# Side-chain variants of a minibinder against 8-oxo-dGTP diphosphatase

Target, an 8-oxo-dGTP diphosphatase from Planctomycetota: MKTHSPQVIGIAVLESGGRFLVGCRGSDGPLAGYDEFPGGKCRADESPAACAVRECGEETGLAVEAVELLLRREFAYAHATVDLHFWRCRPVDTTGDAAPENGFRWVTADELATLHFPEANAPLLELLRSL

Starting binder, 75 residues: GHELRKALRKIFAGFTREQLQEIYAIVKGIVAALQRYQKENPDPNDPAVRAARKALNDAEETVAVLERRLGLKYF

Structure prediction before any mutation:
């Protein structure tokens, strides 16, 4: 029986030069081969913007800053509800052309539209397509 | 941080899915225990509370790496 506040998630929509940073999940598990944005669970007393920045650095090795909230969405799974905060991010000025780690890569907006993301991300992808 | 996740990804590459699931259950239990400790011990200046905070952060980092590898990150 679920009576608690949803888990807050910070997601970095890292954008630079008309490209977006995405990762591909591994070959294991139910979402094998699906694409993802950097992101994760907010810590206690951590804002979703700060969370997106931290998770991006920790997952990809790229230093970024949060620019604006693109979309906030609650999404219900069978055993949990998440409160998704999608923050537009950009590399900090000193990042330069550093290569992302952990299987992350830069894609164009046209490429982004062809990728497969988890259901919870669908409204974000629609928003990005309309821009 | 980043260096911890990088080290964990390298270490976990050598484990079977069954082993990773066992580790995941253990670390989730550790997270729950540390969260309870912090709720019951709110003094941020107590060295033990600070140590527990650091341990909790590291355990949460470990959970994040395992969840991505196990296909449990669904956003």
């Amino acid at each position: 029986m679920k009576t608690h506040s949803p888990q807050v998630i910070g997601i970095a929509v890292l954008e630079s030069g008309g490209r977006f940073l995405v990762g591909c999940r591994g070959s294991d598990g139910p979402l094998a081969g699906y694409d993802e944005f950097p992101g994760g669970k907010c810590r206690a007393d951590e804002s979703p913007a700060a969370c997106a920045v931290r998770e991006c650095g920790e997952e990809t090795g790229l230093a970024v800053e949060a620019v604006e909230l693109l979309l906030r969405r609650e999404f219900a799974y069978a055993h949990a509800t998440v409160d998704l905060h999608f923050w537009r991010c950009r590399p900090v000025d000193t990042t330069g052309d550093a290569a992302p780690e952990n299987g992350f890569r830069w894609v164009t907006a046209d490429e982004l539209a062809t990728l497969h993301f988890p259901e919870a991300n669908a409204p974000l992808l629609e928003l990005l397509r309309s821009l | 941080g980043h260096e911890l996740r990088k080290a964990l990804r390298k270490i976990f590459a050598g484990f079977t899915r069954e082993q990773l699931q066992e580790i995941y259950a253990i670390v989730k239990g550790i997270v729950a225990a540390l969260q309870r400790y912090q709720k019951e011990n709110p003094d941020p200046n107590d060295p033990a509370v600070r140590a527990a905070r650091k341990a909790l952060n590291d355990a949460e980092e470990t959970v994040a790496v395992l969840e991505r590898r196990l296909g449990l990150k669904y956003f």

The target site combined acidic residues (E36, E55, E58, E59, E101), basic residues (R25, K41, R43, R54) and a hydrophobic patch on the strands (I9, I11, L84). The binder met it with helix 1, helix 3 and its C-terminal loop. All structures and effects on binding were computed, not measured. Each variant was made from the template, the best design up to that point.

1. H2→F, in helix 1, was predicted to stabilize the complex and became the template. Histidine had hydrogen-bonded to target E101 and the backbone of G57 and E58. Phenylalanine instead lay against target E58, T60, G61 and E101, suggesting that broader ring packing could repay the lost bonds.

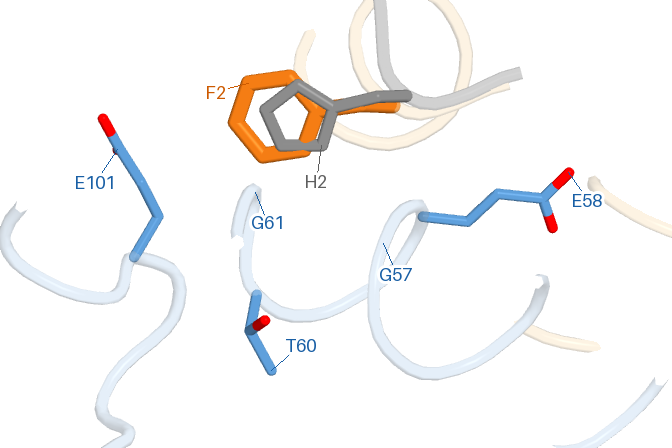
H2→F, with the old side chain gray, the new one orange, and target G57, E58, T60, G61 and E101 blue. Each close-up shows one of several predicted models, with close polar atoms joined by dashes; the discussion ignores those that don't recur across predictions.

2. E60→D in helix 3, with F75→L at the C-terminus, ranked lower. Binder position 60 contributed little contact in either form. Leucine kept target I9 and I11 and gained G39, but lost G40 and L84, so it may have filled the hydrophobic patch less well.

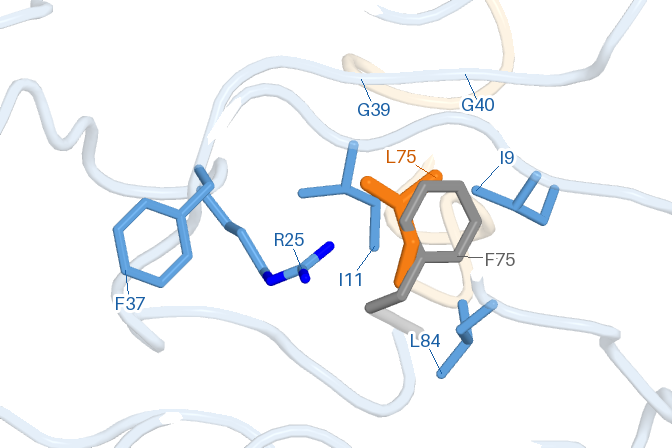
F75→L among target I9, I11, G39, G40 and L84.

3. K73→R and Y74→L, in the terminal loop, left the ranking about level. Arginine preserved the salt bridges to target E36 and E59, although its charge lay near R25. Leucine retained the packing and backbone hydrogen bond with target Y77 and also reached V82.

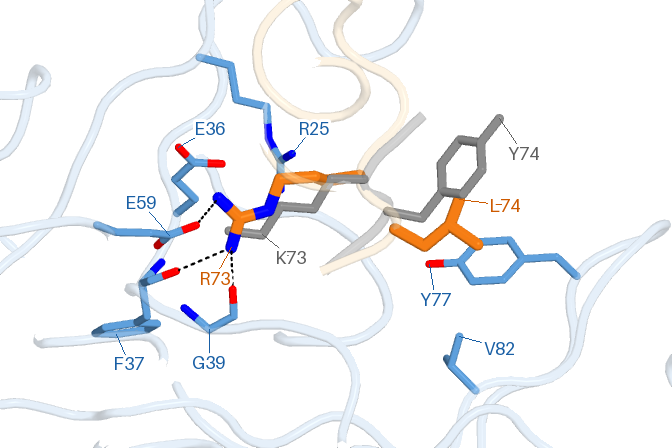
K73→R and Y74→L with target R25, E36, E59, Y77 and V82.

4. F2→Q was predicted to destabilize the complex. Glutamine rested only against target E58, giving up T60, G61 and E101. A flexible polar chain apparently covered this surface less well than a flat ring.

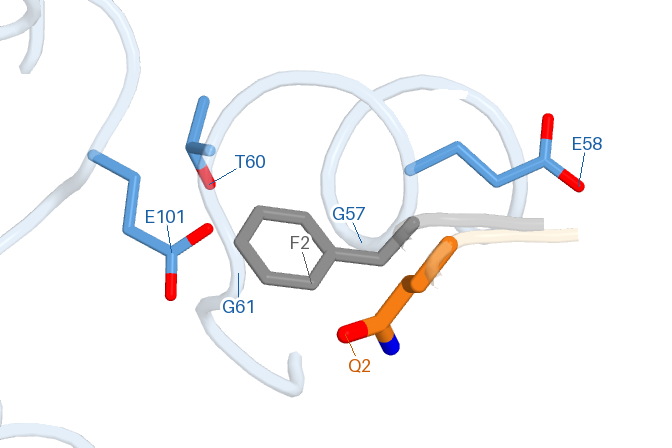
F2→Q beside target E58, T60, G61 and E101.

5. K73→Q with Y74→L was about as likely to bind as the template, by the model. Glutamine replaced the salt bridges to target E36 and E59 with a hydrogen bond to E36, while leucine stayed on Y77. In this pairing, the positive charge at binder position 73 seemed dispensable.

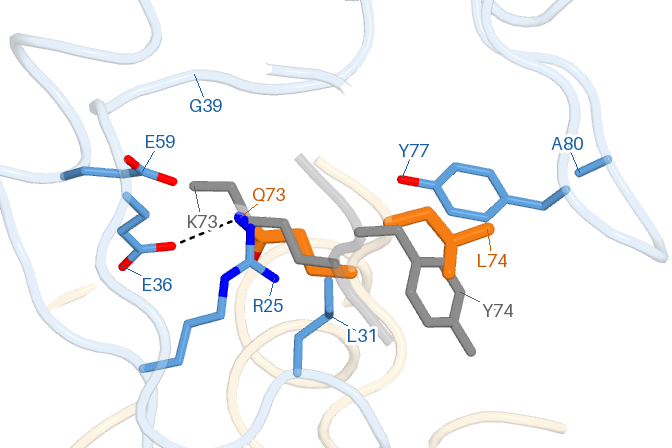
K73→Q and Y74→L near target R25, E36, E59 and Y77.

6. N57→D, in helix 3, made no appreciable difference to the ranking. Aspartate stayed against target R43 and added a salt bridge to it. The cost of taking water away from the charges may have offset their attraction.

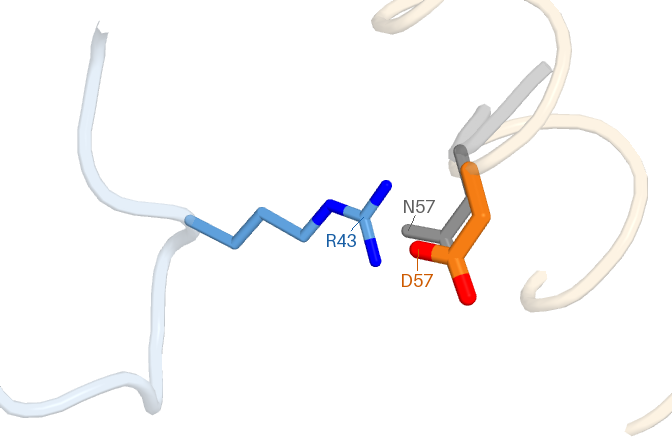
N57→D next to target R43.

7. G1→S, Y74→L and F75→H together ranked about the same. The binder's first residue still only grazed target E58, and leucine kept Y77 while adding V82. Histidine maintained packing with target I9, I11 and L84, and its backbone gained a hydrogen bond to N121, so a polar ring appeared tolerable in this setting.

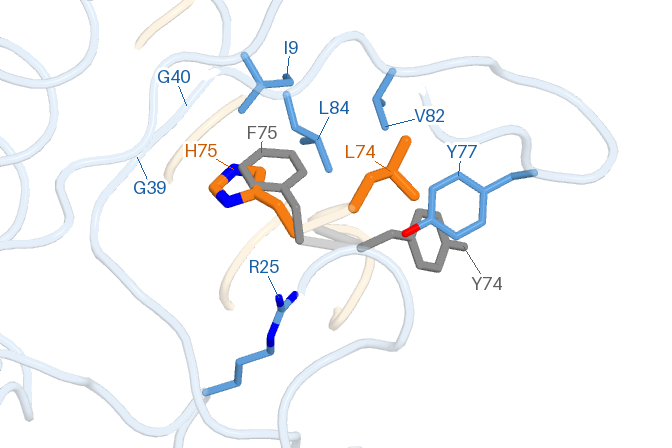
F75→H and Y74→L with target I9, R25, Y77, V82 and L84.

8. R9→H in helix 1, with E67→D in helix 3, left predicted stability essentially unchanged. Histidine lost arginine's hydrogen bond and most of its contact with target N102, while the shorter acid still paired with K41. A new salt bridge from binder K6 to target E101 may have offered some compensation.

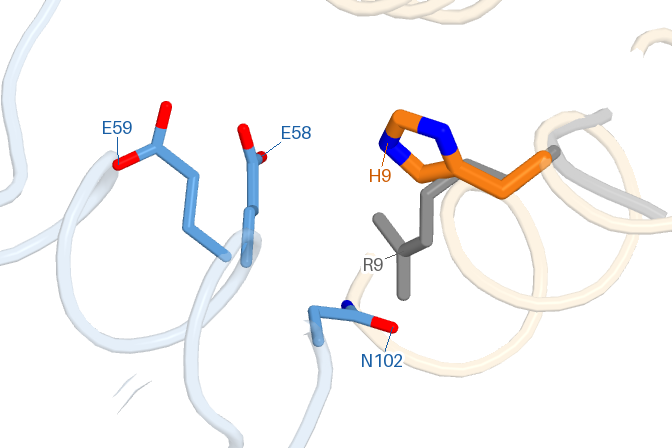
R9→H near target E58, E59 and N102.

9. F2→H, with R53→K and E61→D in helix 3, ranked higher, and all three edits entered the template. Histidine regained its hydrogen bond to target E101 while lying against E58 and G61. Lysine scarcely reached target A44, and aspartate kept the salt bridge to R43, which also gained a hydrogen bond from the backbone of binder N57. Since histidine had ranked below phenylalanine in variant 1, the gain plausibly came from helix 3, though neither edit there was tested alone.

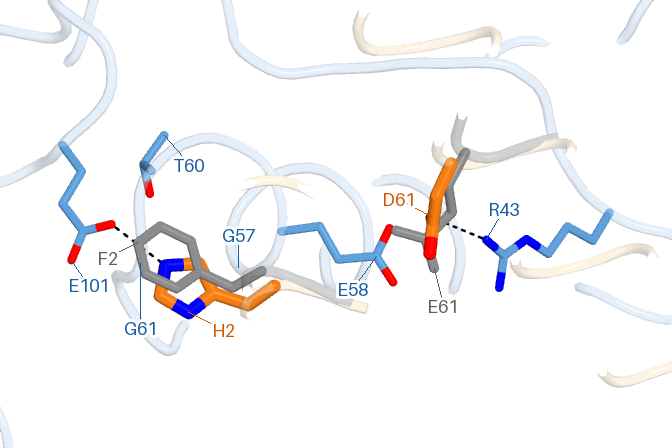
F2→H and E61→D with target R43, E58, G61 and E101.

10. Y74→R ranked about level with the template. Arginine still leaned on target Y77 but lost the backbone hydrogen bond to it and the contact with L31. Packing against Y77 evidently did not require an aromatic partner.

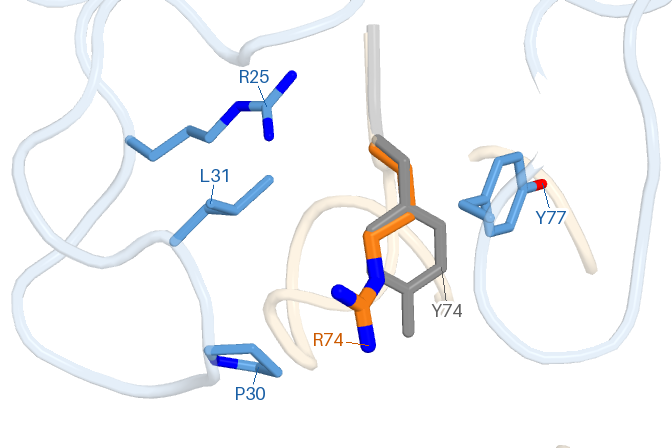
Y74→R beside target R25, P30, L31 and Y77.

11. D61→V was predicted to destabilize the complex greatly. Valine removed the salt bridge to target R43 and made only glancing contact, and binder E60 lost its bridge to R43 as well. The acid at position 61 appeared to anchor this part of helix 3, outweighing any repulsion from target E58.

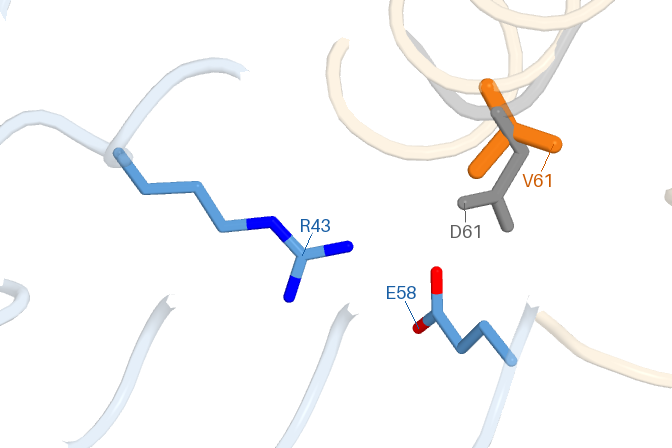
D61→V with target R43 and E58.

12. R9→L, E67→D and F75→Q made the design less likely to bind, by the model. Leucine largely let go of target N102, while aspartate kept K41. Glutamine hydrogen-bonded to the backbone of target G39 but lost I11, G40 and L84. Reduced hydrophobic packing was a plausible cause, inseparable here from the other changes.

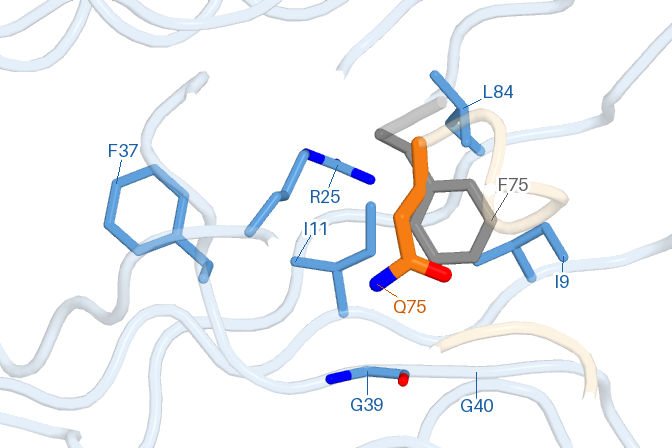
F75→Q among target I9, I11, G39, G40 and L84.

13. R9→V, with L70→V in helix 3, ranked lower. Binder position 70 only skimmed the target loop around G29, before and after. V9 could not replace arginine's hydrogen bond and packing with target N102, and binder R68 also lost a bond to that residue. Similar losses were tolerated in variant 8, so these contacts did not fully explain the drop.

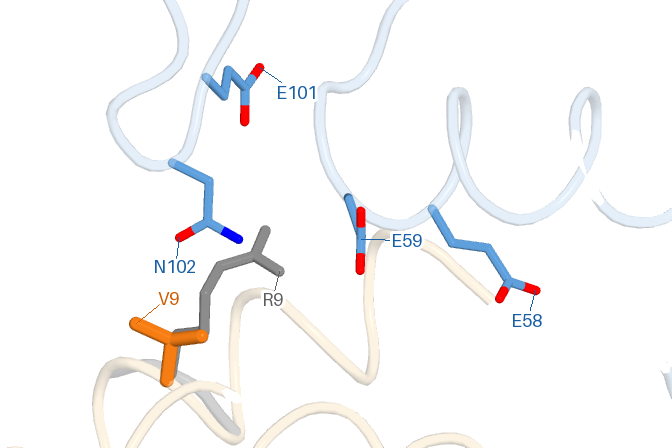
R9→V near target E58, E59, E101 and N102.

14. G71→F, in the terminal loop, was predicted to destabilize the complex. Glycine had hardly met target P30 and L31, whereas phenylalanine pressed against G26, D28 and G29. The added contact may have come at the price of crowding, or of straining a backbone turn suited to glycine.

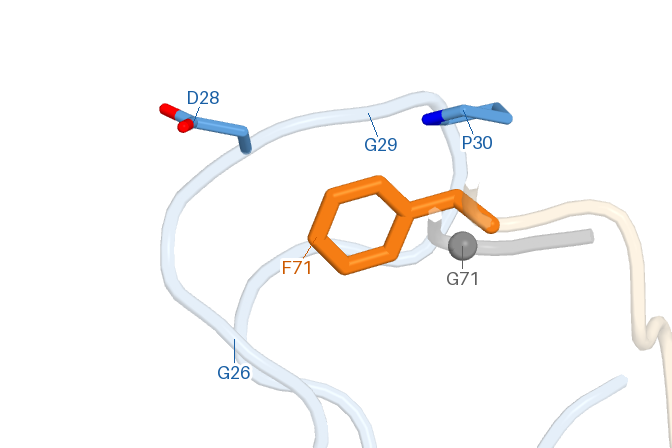
G71→F beside target G26, D28, G29 and P30.

15. H2→E, R68→E and K73→R together ranked far lower. In helix 3, binder R68 had formed a salt bridge with target E36 and hydrogen bonds with N102, all of which glutamate lost. Binder E2 gave up target G61 and E101, and binder R73 bridged to target E36 but no longer to E59. Adding acids near an acidic surface probably hurt, although no edit was isolated.

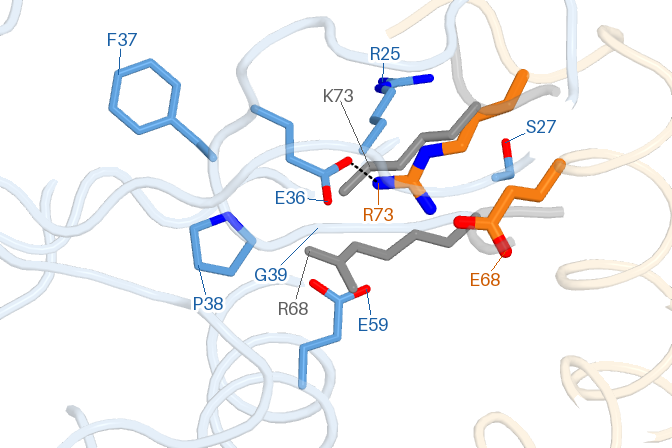
K73→R and R68→E with target R25, E36, F37 and E59.

16. E60→Q with R68→L was more likely to bind, by the model, and became the template. Glutamine exchanged a salt bridge to target R43 for a hydrogen bond and packing. Leucine left target E36 and N102 to settle against R25. Replacing a positive charge near that arginine with a nonpolar group may have helped, but either edit could have supplied the gain.

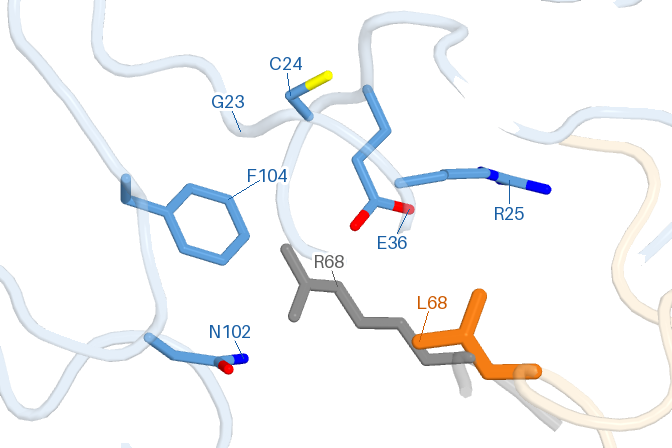
R68→L near target R25, E36, N102 and F104.

17. N57→D, Y74→L and F75→H were predicted to destabilize the complex severely. Aspartate paired with target R43, and leucine contacted Y77 and V82. Histidine kept target I9 and I11 but traded G40 and L84 for G39, while binder K73 lost its bond to the backbone of target G39. These edits had been tolerated on an earlier template in variants 6 and 7. Losing L84 may have mattered, but the contacts left the size of the drop unexplained.

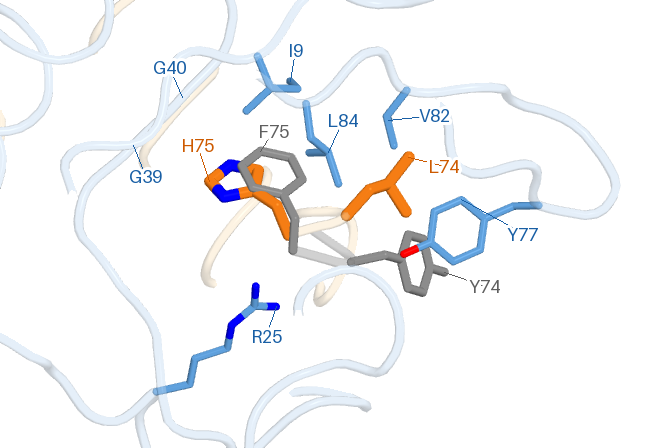
F75→H and Y74→L with target I9, G39, G40, Y77, V82 and L84.

The best design was variant 16, which differed from the start by R53→K, E60→Q, E61→D and R68→L. It ranked far higher than the start, and its interface was predicted with confidence.

Final binder: GHELRKALRKIFAGFTREQLQEIYAIVKGIVAALQRYQKENPDPNDPAVRAAKKALNDAQDTVAVLELRLGLKYF

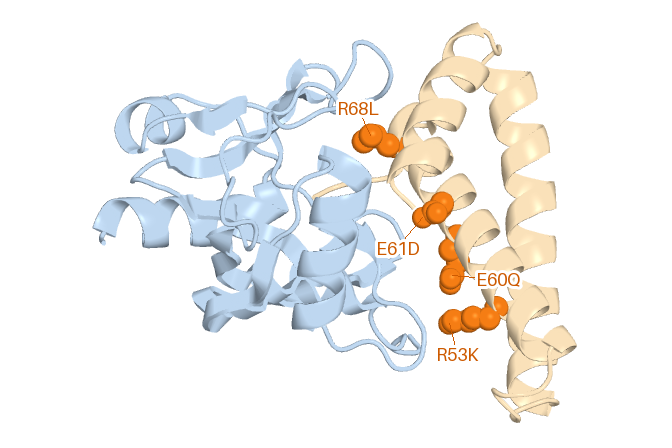
The final complex, with the target pale blue, the binder pale orange and the side chains that differ from the start as orange spheres.

On helix 3, the predictions favored an acid at binder position 61 facing target R43, with polar neighbors at 57 and 60. The best design also set binder E67 against target K41 and binder L68 against target R25. On helix 1, they favored a ring at position 2, while binder R5, never varied, paired with target E55, E58 and E59.

In the binder's terminal loop, the predictions favored glycine at 71, and phenylalanine at 75 was the most dependable cover for target I9, I11 and L84. Binder positions 73 and 74 seemed more permissive. By the model, the clearest things to avoid were valine at 61, glutamine at 2 and a bulky ring at 71. Combined edits also cautioned, less directly, against acids at 2 and 68, aliphatic residues at 9, and replacements at 75 that no longer reached target L84.